# A nanobody against a cytochrome b5 heme-binding domain

The surface this nanobody covers is made of helices and neighbouring loops, where acidic side chains border a hydrophobic patch. It belongs to a cytochrome b5 heme-binding domain-containing protein from leotiomyceta. All structures and outcomes here are computed, and none has been tested experimentally.

Target sequence: MGDEDIIPAAEIKRHNSKGDLWLTIHGNVYDVSDFMTEHPGGEDALLSQAELDATDAFEDVGHSRDARALLETFEKGKSDKMQAVSIIHQPAE

Starting nanobody: QVQLVESGGGLVQPGGSLRLSCAASGSDFRIYLMGWYRQAPGEQRESVASMLSSGRTKYADSVKGRFTISRDNAKNTVALQMNSLKPEDTAVYYCHAFVLLPYDVKQYWGQGTQVTVSS

This is the structural model for those sequences.
């Protein structure tokens, strides 16, 4: 299917507990349910972002390139929020 | 350090079968996700099949029903059974793993094994 999978905020928020957790990072939705028990930073770090935009928490940790690659394997689709505005646009040069 | 070693590639006729195998070796590691990617000439590398340590699998749509991934956690090996092969399956197949370390995640790639489907 060529259409984007847009996931409503209400659906995302239903996945908010151990064993059933979706996170929003940079406007994309990730199902981390199976990964939670394996997460090197612990389950509670992930659960603290339930029903929130996890972008800042994710970036504050300083995740590596390989950690980001793993995250992409959990992708479910895009959030119907957080895509409204580019904050900064500055051409190089 | 973790090392991935593939085997089982080769030349096969359309409709034929091949079985790829990959073994992970090293110390003080735990494999979270292990699987196979492929890259045809002029194409981007694409995921073919993967399996979590729990046994959960994912397949590319183009291979569902034809390819089967299996895993031996005790030996840290993964295999890809490829049936009903088509010329479009011709590619270099790479073993791939995400490995969990204390406080980190690393990914590793094998060197690749050529699969050619041609009459």
């Amino acid at each position: 299917m060529g259409d984007e999978d847009i996931i409503p905020a209400a659906e995302i928020k239903r996945h908010n507990s151990k064993g059933d957790l979706w996170l929003t990072i940079h406007g994309n939705v990730y199902d981390v349910s199976d990964f939670m028990t394996e997460h090197p930073g612990g389950e509670d770090a992930l659960l603290s972002q339930a029903e929130l935009d996890a972008t800042d928490a994710f970036e504050d940790v300083g995740h590596s390139r390989d950690a980001r690659a793993l995250l992409e394997t959990f992708e479910k689709g895009k959030s119907d929020k957080m895509q409204a505005v580019s904050i900064i646009h500055q051409p190089a040069e | 350090q973790v090392q991935l070693v593939e085997s089982g590639g080769g030349l096969v006729q359309p409709g034929g079968s091949l079985r790829l195998s990959c073994a992970a070796s090293g110390s003080d590691f735990r494999i979270y996700l292990m699987g196979w990617y492929r890259q045809a000439p002029g194409e981007q590398r694409e995921s073919v099949a993967s399996m979590l340590s729990s046994g959960r699998t994912k397949y590319a749509d183009s291979v569902k029903g034809r390819f089967t991934i299996s895993r031996d956690n005790a030996k840290n090996t993964v295999a890809l059974q490829m049936n009903s092969l088509k010329p479009e399956d011709t590619a270099v197949y790479y073993c791939h793993a995400f490995v969990l370390l204390p406080y980190d995640v690393k990914q590793y790639w094998g060197q690749g094994t050529q699969v050619t489907v041609s009459s």

Numbering is sequential along each chain, with no antibody scheme applied. The target's hydrophobic patch includes F35, A67, A69, L70 and F74, with D34, E38 and D66 at its edges. Each trial makes one or more swaps in the incumbent, the best nanobody so far, and is compared with it.

## The CDR loops across the site

The first trial, F29S, is predicted to bind the target better. Neither side chain at this CDR1 position makes steady contact, although the nanobody's V105 now also packs against target D66. The contacts do not clearly explain the gain. F29S enters the incumbent.

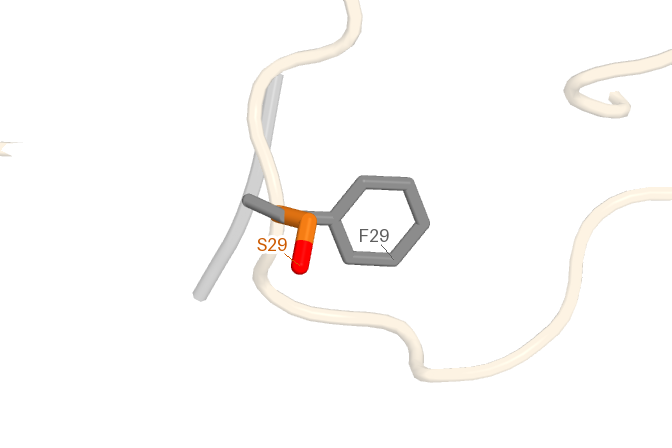
F29S, with no target residue close enough to draw; close-ups show the old side chain in gray, the new in orange and target residues in blue. Dashes in these pictures mark polar contacts in a single prediction; the text counts only contacts that most of the models share.

I would call trial 2, combining Y32H, R56P, L100V and K106N, a heavy loser in predicted binding. No reliable bound arrangement emerges. In the incumbent, Y32 lies against target F35, E38, L70 and F74, R56 forms a salt bridge with target D34, and L100 rests on target F35 and E38, while K106 only grazes target D66. With so much altered, no single swap can be blamed.

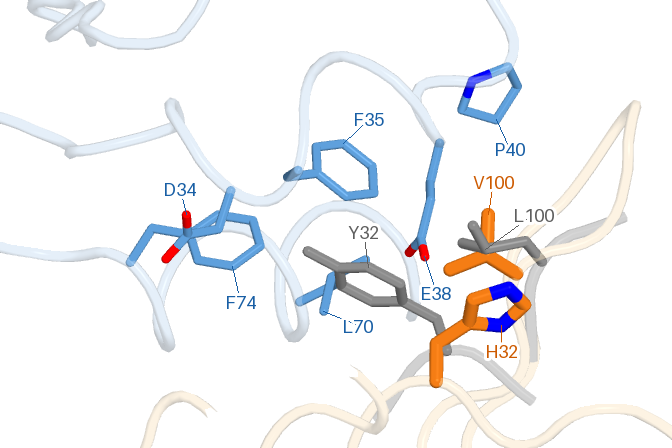
Y32H and L100V beside target F35, E38, L70 and F74.

With D104Y in trial 3, predicted engagement of the target wanes. The CDR3 aspartate hydrogen-bonds to target S64, whereas tyrosine finds no steady partner. The nanobody's L33 gains packing on target T73, but this apparently does not repay the lost bond.

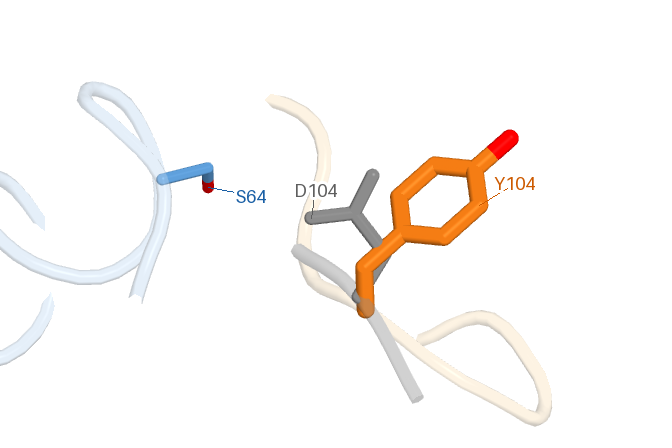
D104Y beside target S64.

Trial 4, comprising R30I, Y32F, R56K and D104L, is annotated as reducing predicted affinity. F32 retains the tyrosine's packing, and K56 keeps the salt bridge to target D34. However, I30 gives up the salt bridge to target E38, and L104 the hydrogen bond to target S64. These polar losses are plausible causes, though the trial cannot separate them.

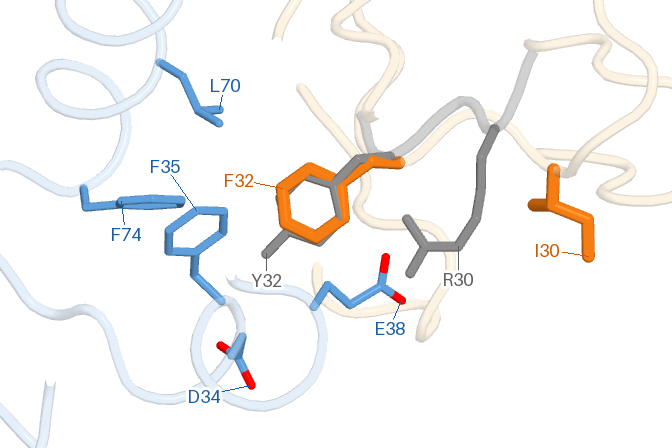
Y32F and R30I beside target D34, F35, E38, L70 and F74.

The variant in trial 5, carrying L33F, L100F, D104S and V105Y, is predicted to bind far worse. It has no dependable placement on the target. Aromatic rings replace L33, at the fringe of target T73, as well as L100 and V105, which sits on target D66, A67 and L70. Crowding is possible, but the aspartate that bonds to target S64 also goes.

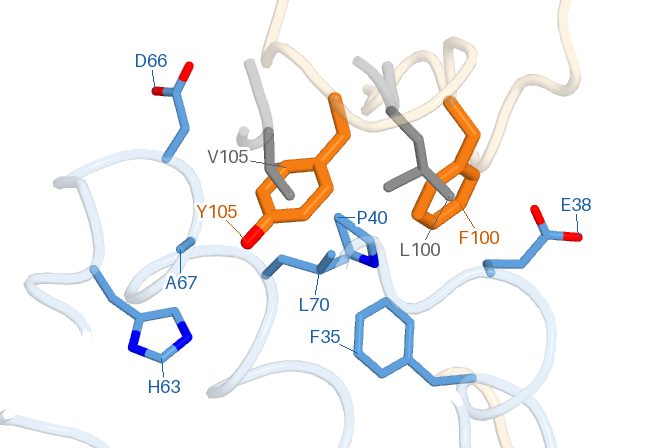
V105Y and L100F beside target F35, E38, D66, A67 and L70.

## Around the hydrophobic patch

I count Y32Q, trial 6, as a loser in predicted binding. The position of the nanobody becomes uncertain. Flexible, polar glutamine is probably a poor substitute for a flat ring against target F35, L70 and F74.

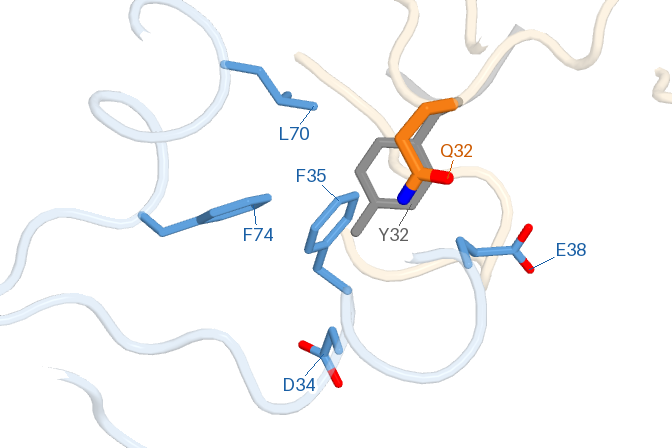
Y32Q beside target F35, E38, L70 and F74.

Under Y103M in trial 7, predicted engagement persists essentially unchanged. Tyrosine and methionine both merely brush target P40, suggesting that this CDR3 position contributes little. The incumbent keeps its tyrosine.

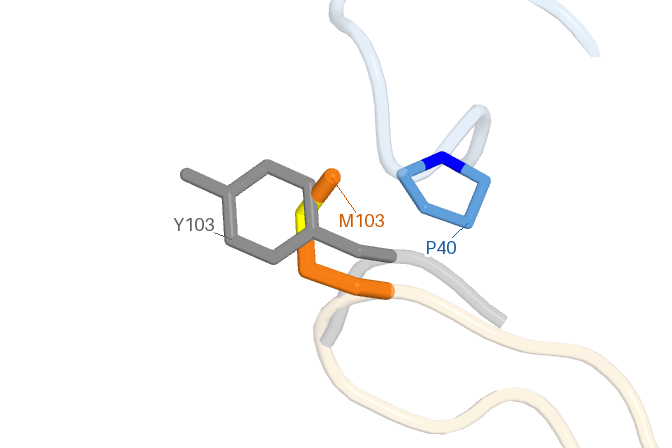
Y103M beside target P40.

The annotation for trial 8, V105Y alone, is a large reduction in predicted affinity. Valine fits against target D66, A67 and L70, whereas the tyrosine variant yields no credible complex. The ring is probably too large for a site so close to the helix. This swap could by itself account for trial 5.

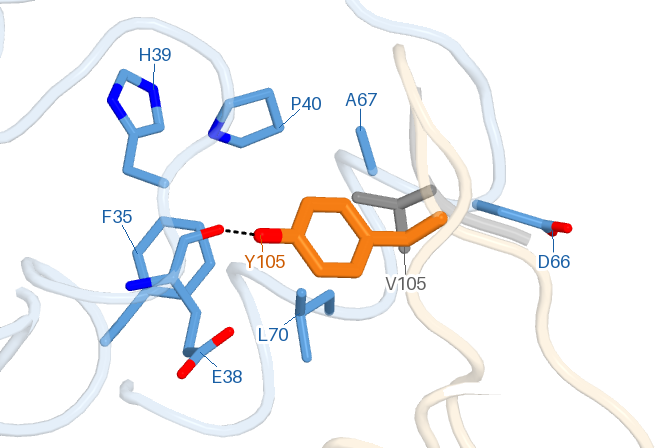
V105Y beside target D66, A67 and L70.

## The acidic edges

In trial 9, the L52T variant is expected to bind better. Leucine in CDR2 only packs against target D34, while threonine both packs and hydrogen-bonds, which plausibly suits a carboxylate better. Elsewhere, Y32 gains a hydrogen bond to target D34, R30 gains one to the backbone of target E38, and L33 packs on target T73. The nanobody's R56 loses its salt bridge to target D34. L52T is carried forward.

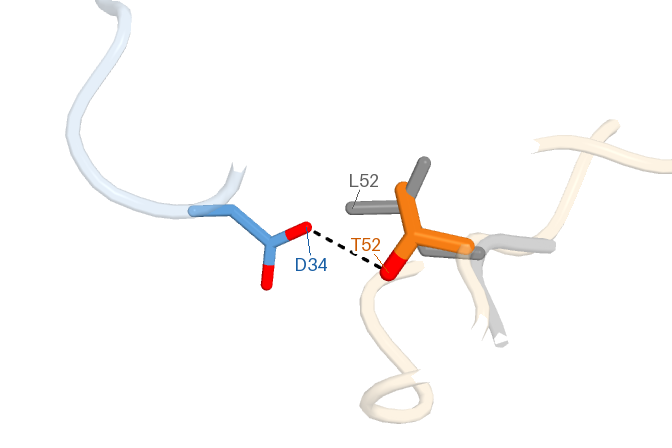
L52T beside target D34.

I would call Q107L, trial 10, neutral for predicted binding. Leucine loses the side-chain hydrogen bond to target D66 but preserves the backbone bond and packing, and the nanobody's K106 gains a salt bridge to that aspartate. R30 loses its bond to the target backbone, and V105 its contact with target A67. The changes seem to balance, and the incumbent stands.

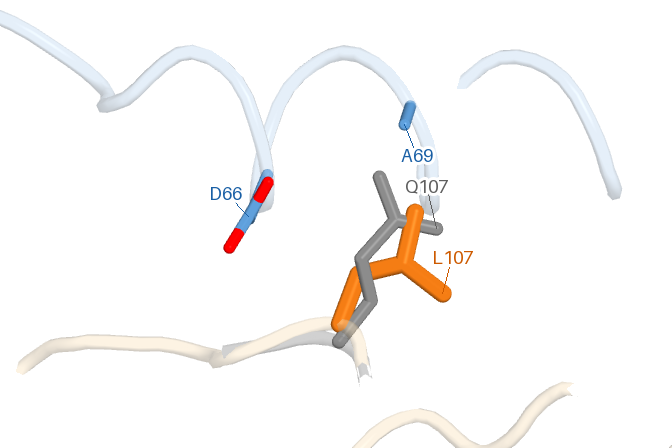
Q107L beside target D66 and A69.

With S50P, R56W, L101V and Q107L together in trial 11, predicted engagement intensifies. P50 packs on target T73, where serine had no steady contact. R56, by now paired with target D31 and resting on target D34, gives way to a tryptophan spanning target D34, T73 and F74. V101 drops a marginal contact with target P40, L107 holds target D66 as in trial 10, and R30 again loses its bond to the target backbone. Broader CDR2 packing is a likely explanation, although this trial isolates no swap. All four enter the incumbent.

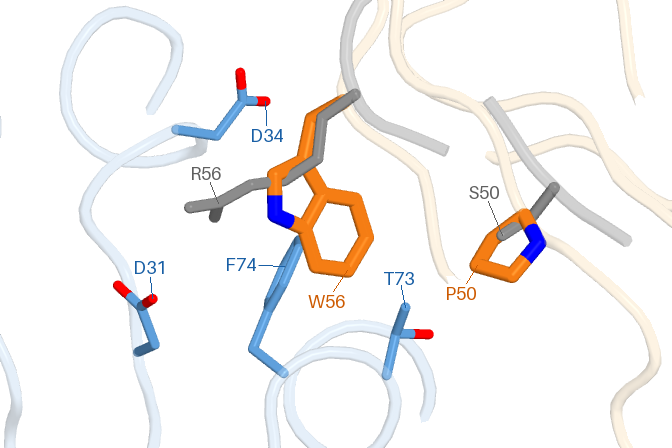
R56W and S50P beside target D31, D34, T73 and F74.

## Where CDR1 and CDR2 meet the target

Trial 12, with R30N, Y32R, K58R and L107S, is annotated as sharply lowering predicted affinity. No convincing docked structure is obtained. The swaps remove the charge facing target E38 and the ring on the hydrophobic patch. They also alter the lysine bonded to the backbone of target T73 and the leucine against target D66. Their separate effects are unresolved.

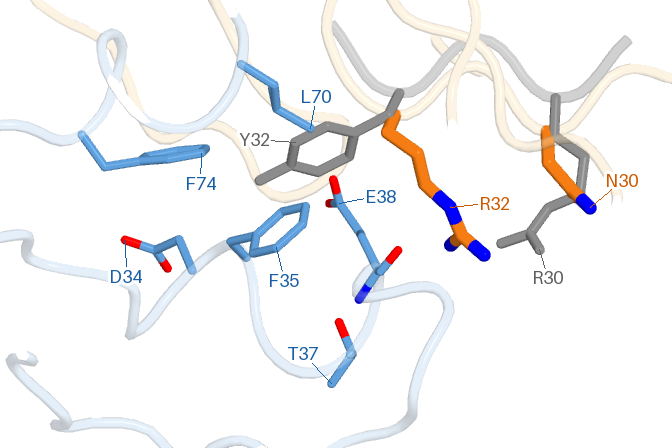
Y32R and R30N beside target D34, F35, E38, L70 and F74.

The Y32W variant of trial 13 is predicted to bind far worse. Tryptophan packs on the same target residues as tyrosine but loses the hydrogen bonds to target D34 and the F35 backbone. The nanobody's T52 also stops packing on target D34, while K58 gains a bond to the backbone of target E75. An aromatic ring alone appears insufficient, and tyrosine's size and hydroxyl may both matter.

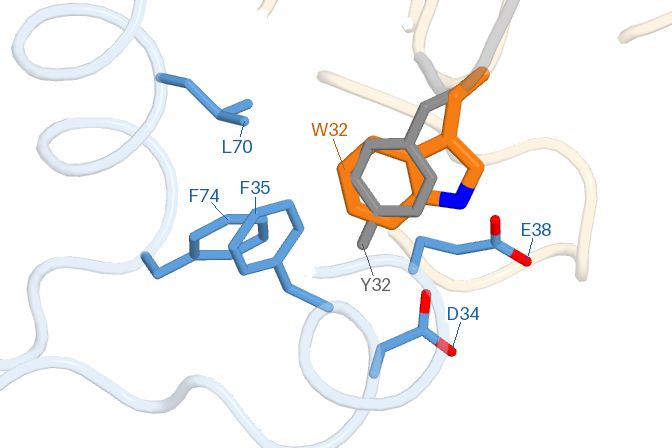
Y32W beside target D34, F35, E38, L70 and F74.

I judge S54I, trial 14, a loser for predicted binding. The CDR2 serine hydrogen-bonds to target D34, while isoleucine can only pack against it. As at nanobody position 52, the carboxylate seems to prefer a small hydroxyl-bearing neighbour.

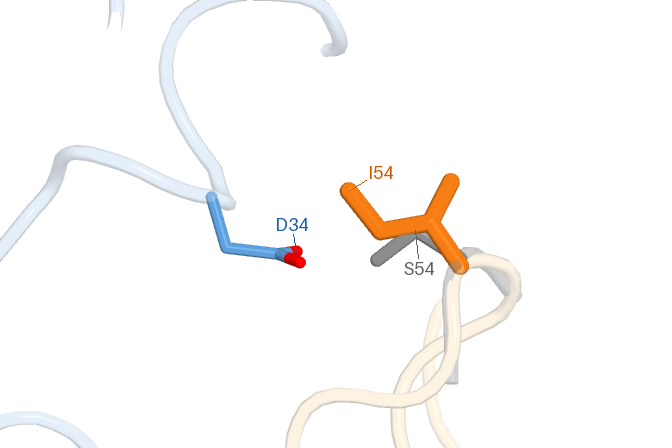
S54I beside target D34.

With Y32D in trial 15, predicted engagement falls steeply. The nanobody no longer settles into a trustworthy position. Aspartate removes the ring and would put negative charge near target D34 and E38, so lost packing and repulsion probably combine.

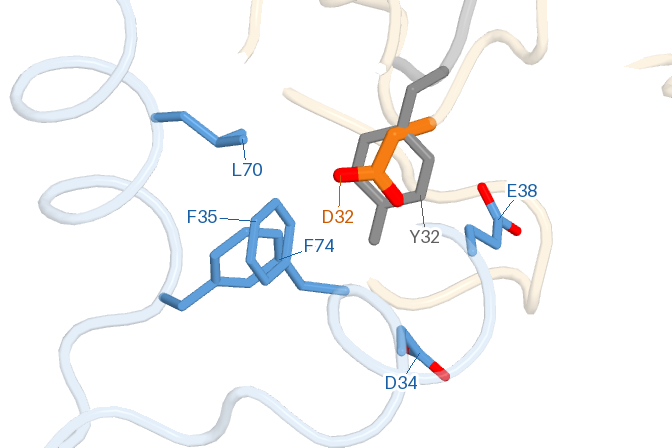
Y32D beside target D34, F35, E38, L70 and F74.

Trial 16, the reversion W56R, is annotated as affinity-reducing in the prediction. Arginine packs on target D34 without a salt bridge and does not reach target T73 or F74. The nanobody's P50 and K58 also lose their contacts with target T73. This single swap supports a contribution from tryptophan to the gain in trial 11.

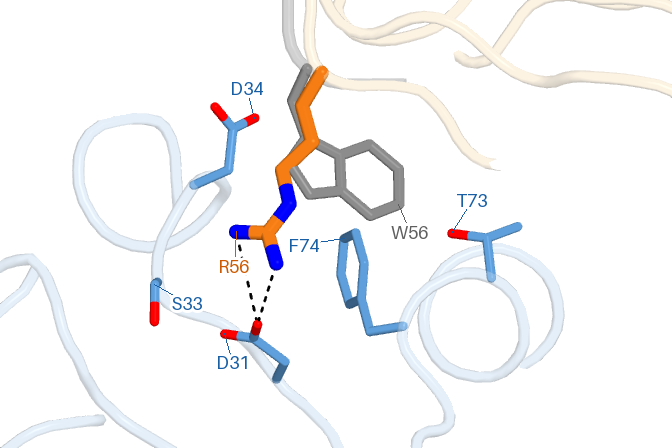
W56R beside target D34, T73 and F74.

## The interface as a whole

The best design is the incumbent from trial 11, carrying F29S, S50P, L52T, R56W, L101V and Q107L. Its predicted binding is far better than that of the starting nanobody, though confidence in the modelled interface is only moderate.

Final nanobody: QVQLVESGGGLVQPGGSLRLSCAASGSDSRIYLMGWYRQAPGEQRESVAPMTSSGWTKYADSVKGRFTISRDNAKNTVALQMNSLKPEDTAVYYCHAFVLVPYDVKLYWGQGTQVTVSS

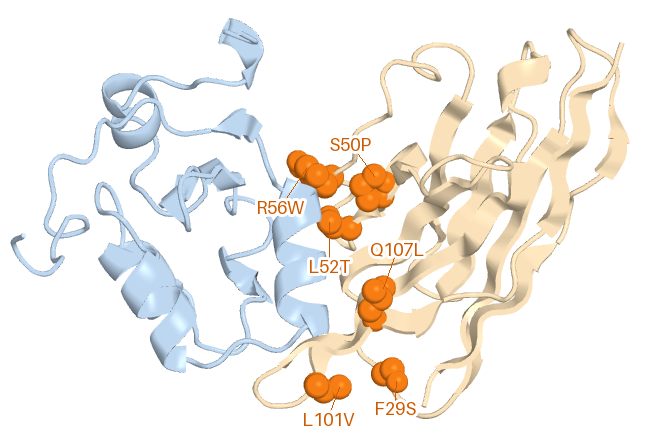
The whole final complex, with the target in pale blue, the binder in pale orange and side chains that differ from the start as orange spheres.

The predictions favor tyrosine at nanobody position 32, covering target F35, E38, L70 and F74 while hydrogen-bonding to D34 and the F35 backbone. They favor small hydroxyl side chains at 52 and 54 around target D34, tryptophan at 56 across target T73 and F74, compact valine at 105 against target A67 and L70, and aspartate at 104 for target S64.

Other nanobody contacts persist without being tested singly: R30 and L100 with target E38, P50 and K58 with target T73, and F98 with target A69 and L70. Positions 103 and 107 tolerate the swaps tried. The predictions argue against replacing Y32, placing a bulky ring at 105, returning arginine to 56, or trading the hydrogen bonds at 52, 54 and 104 for hydrophobic bulk.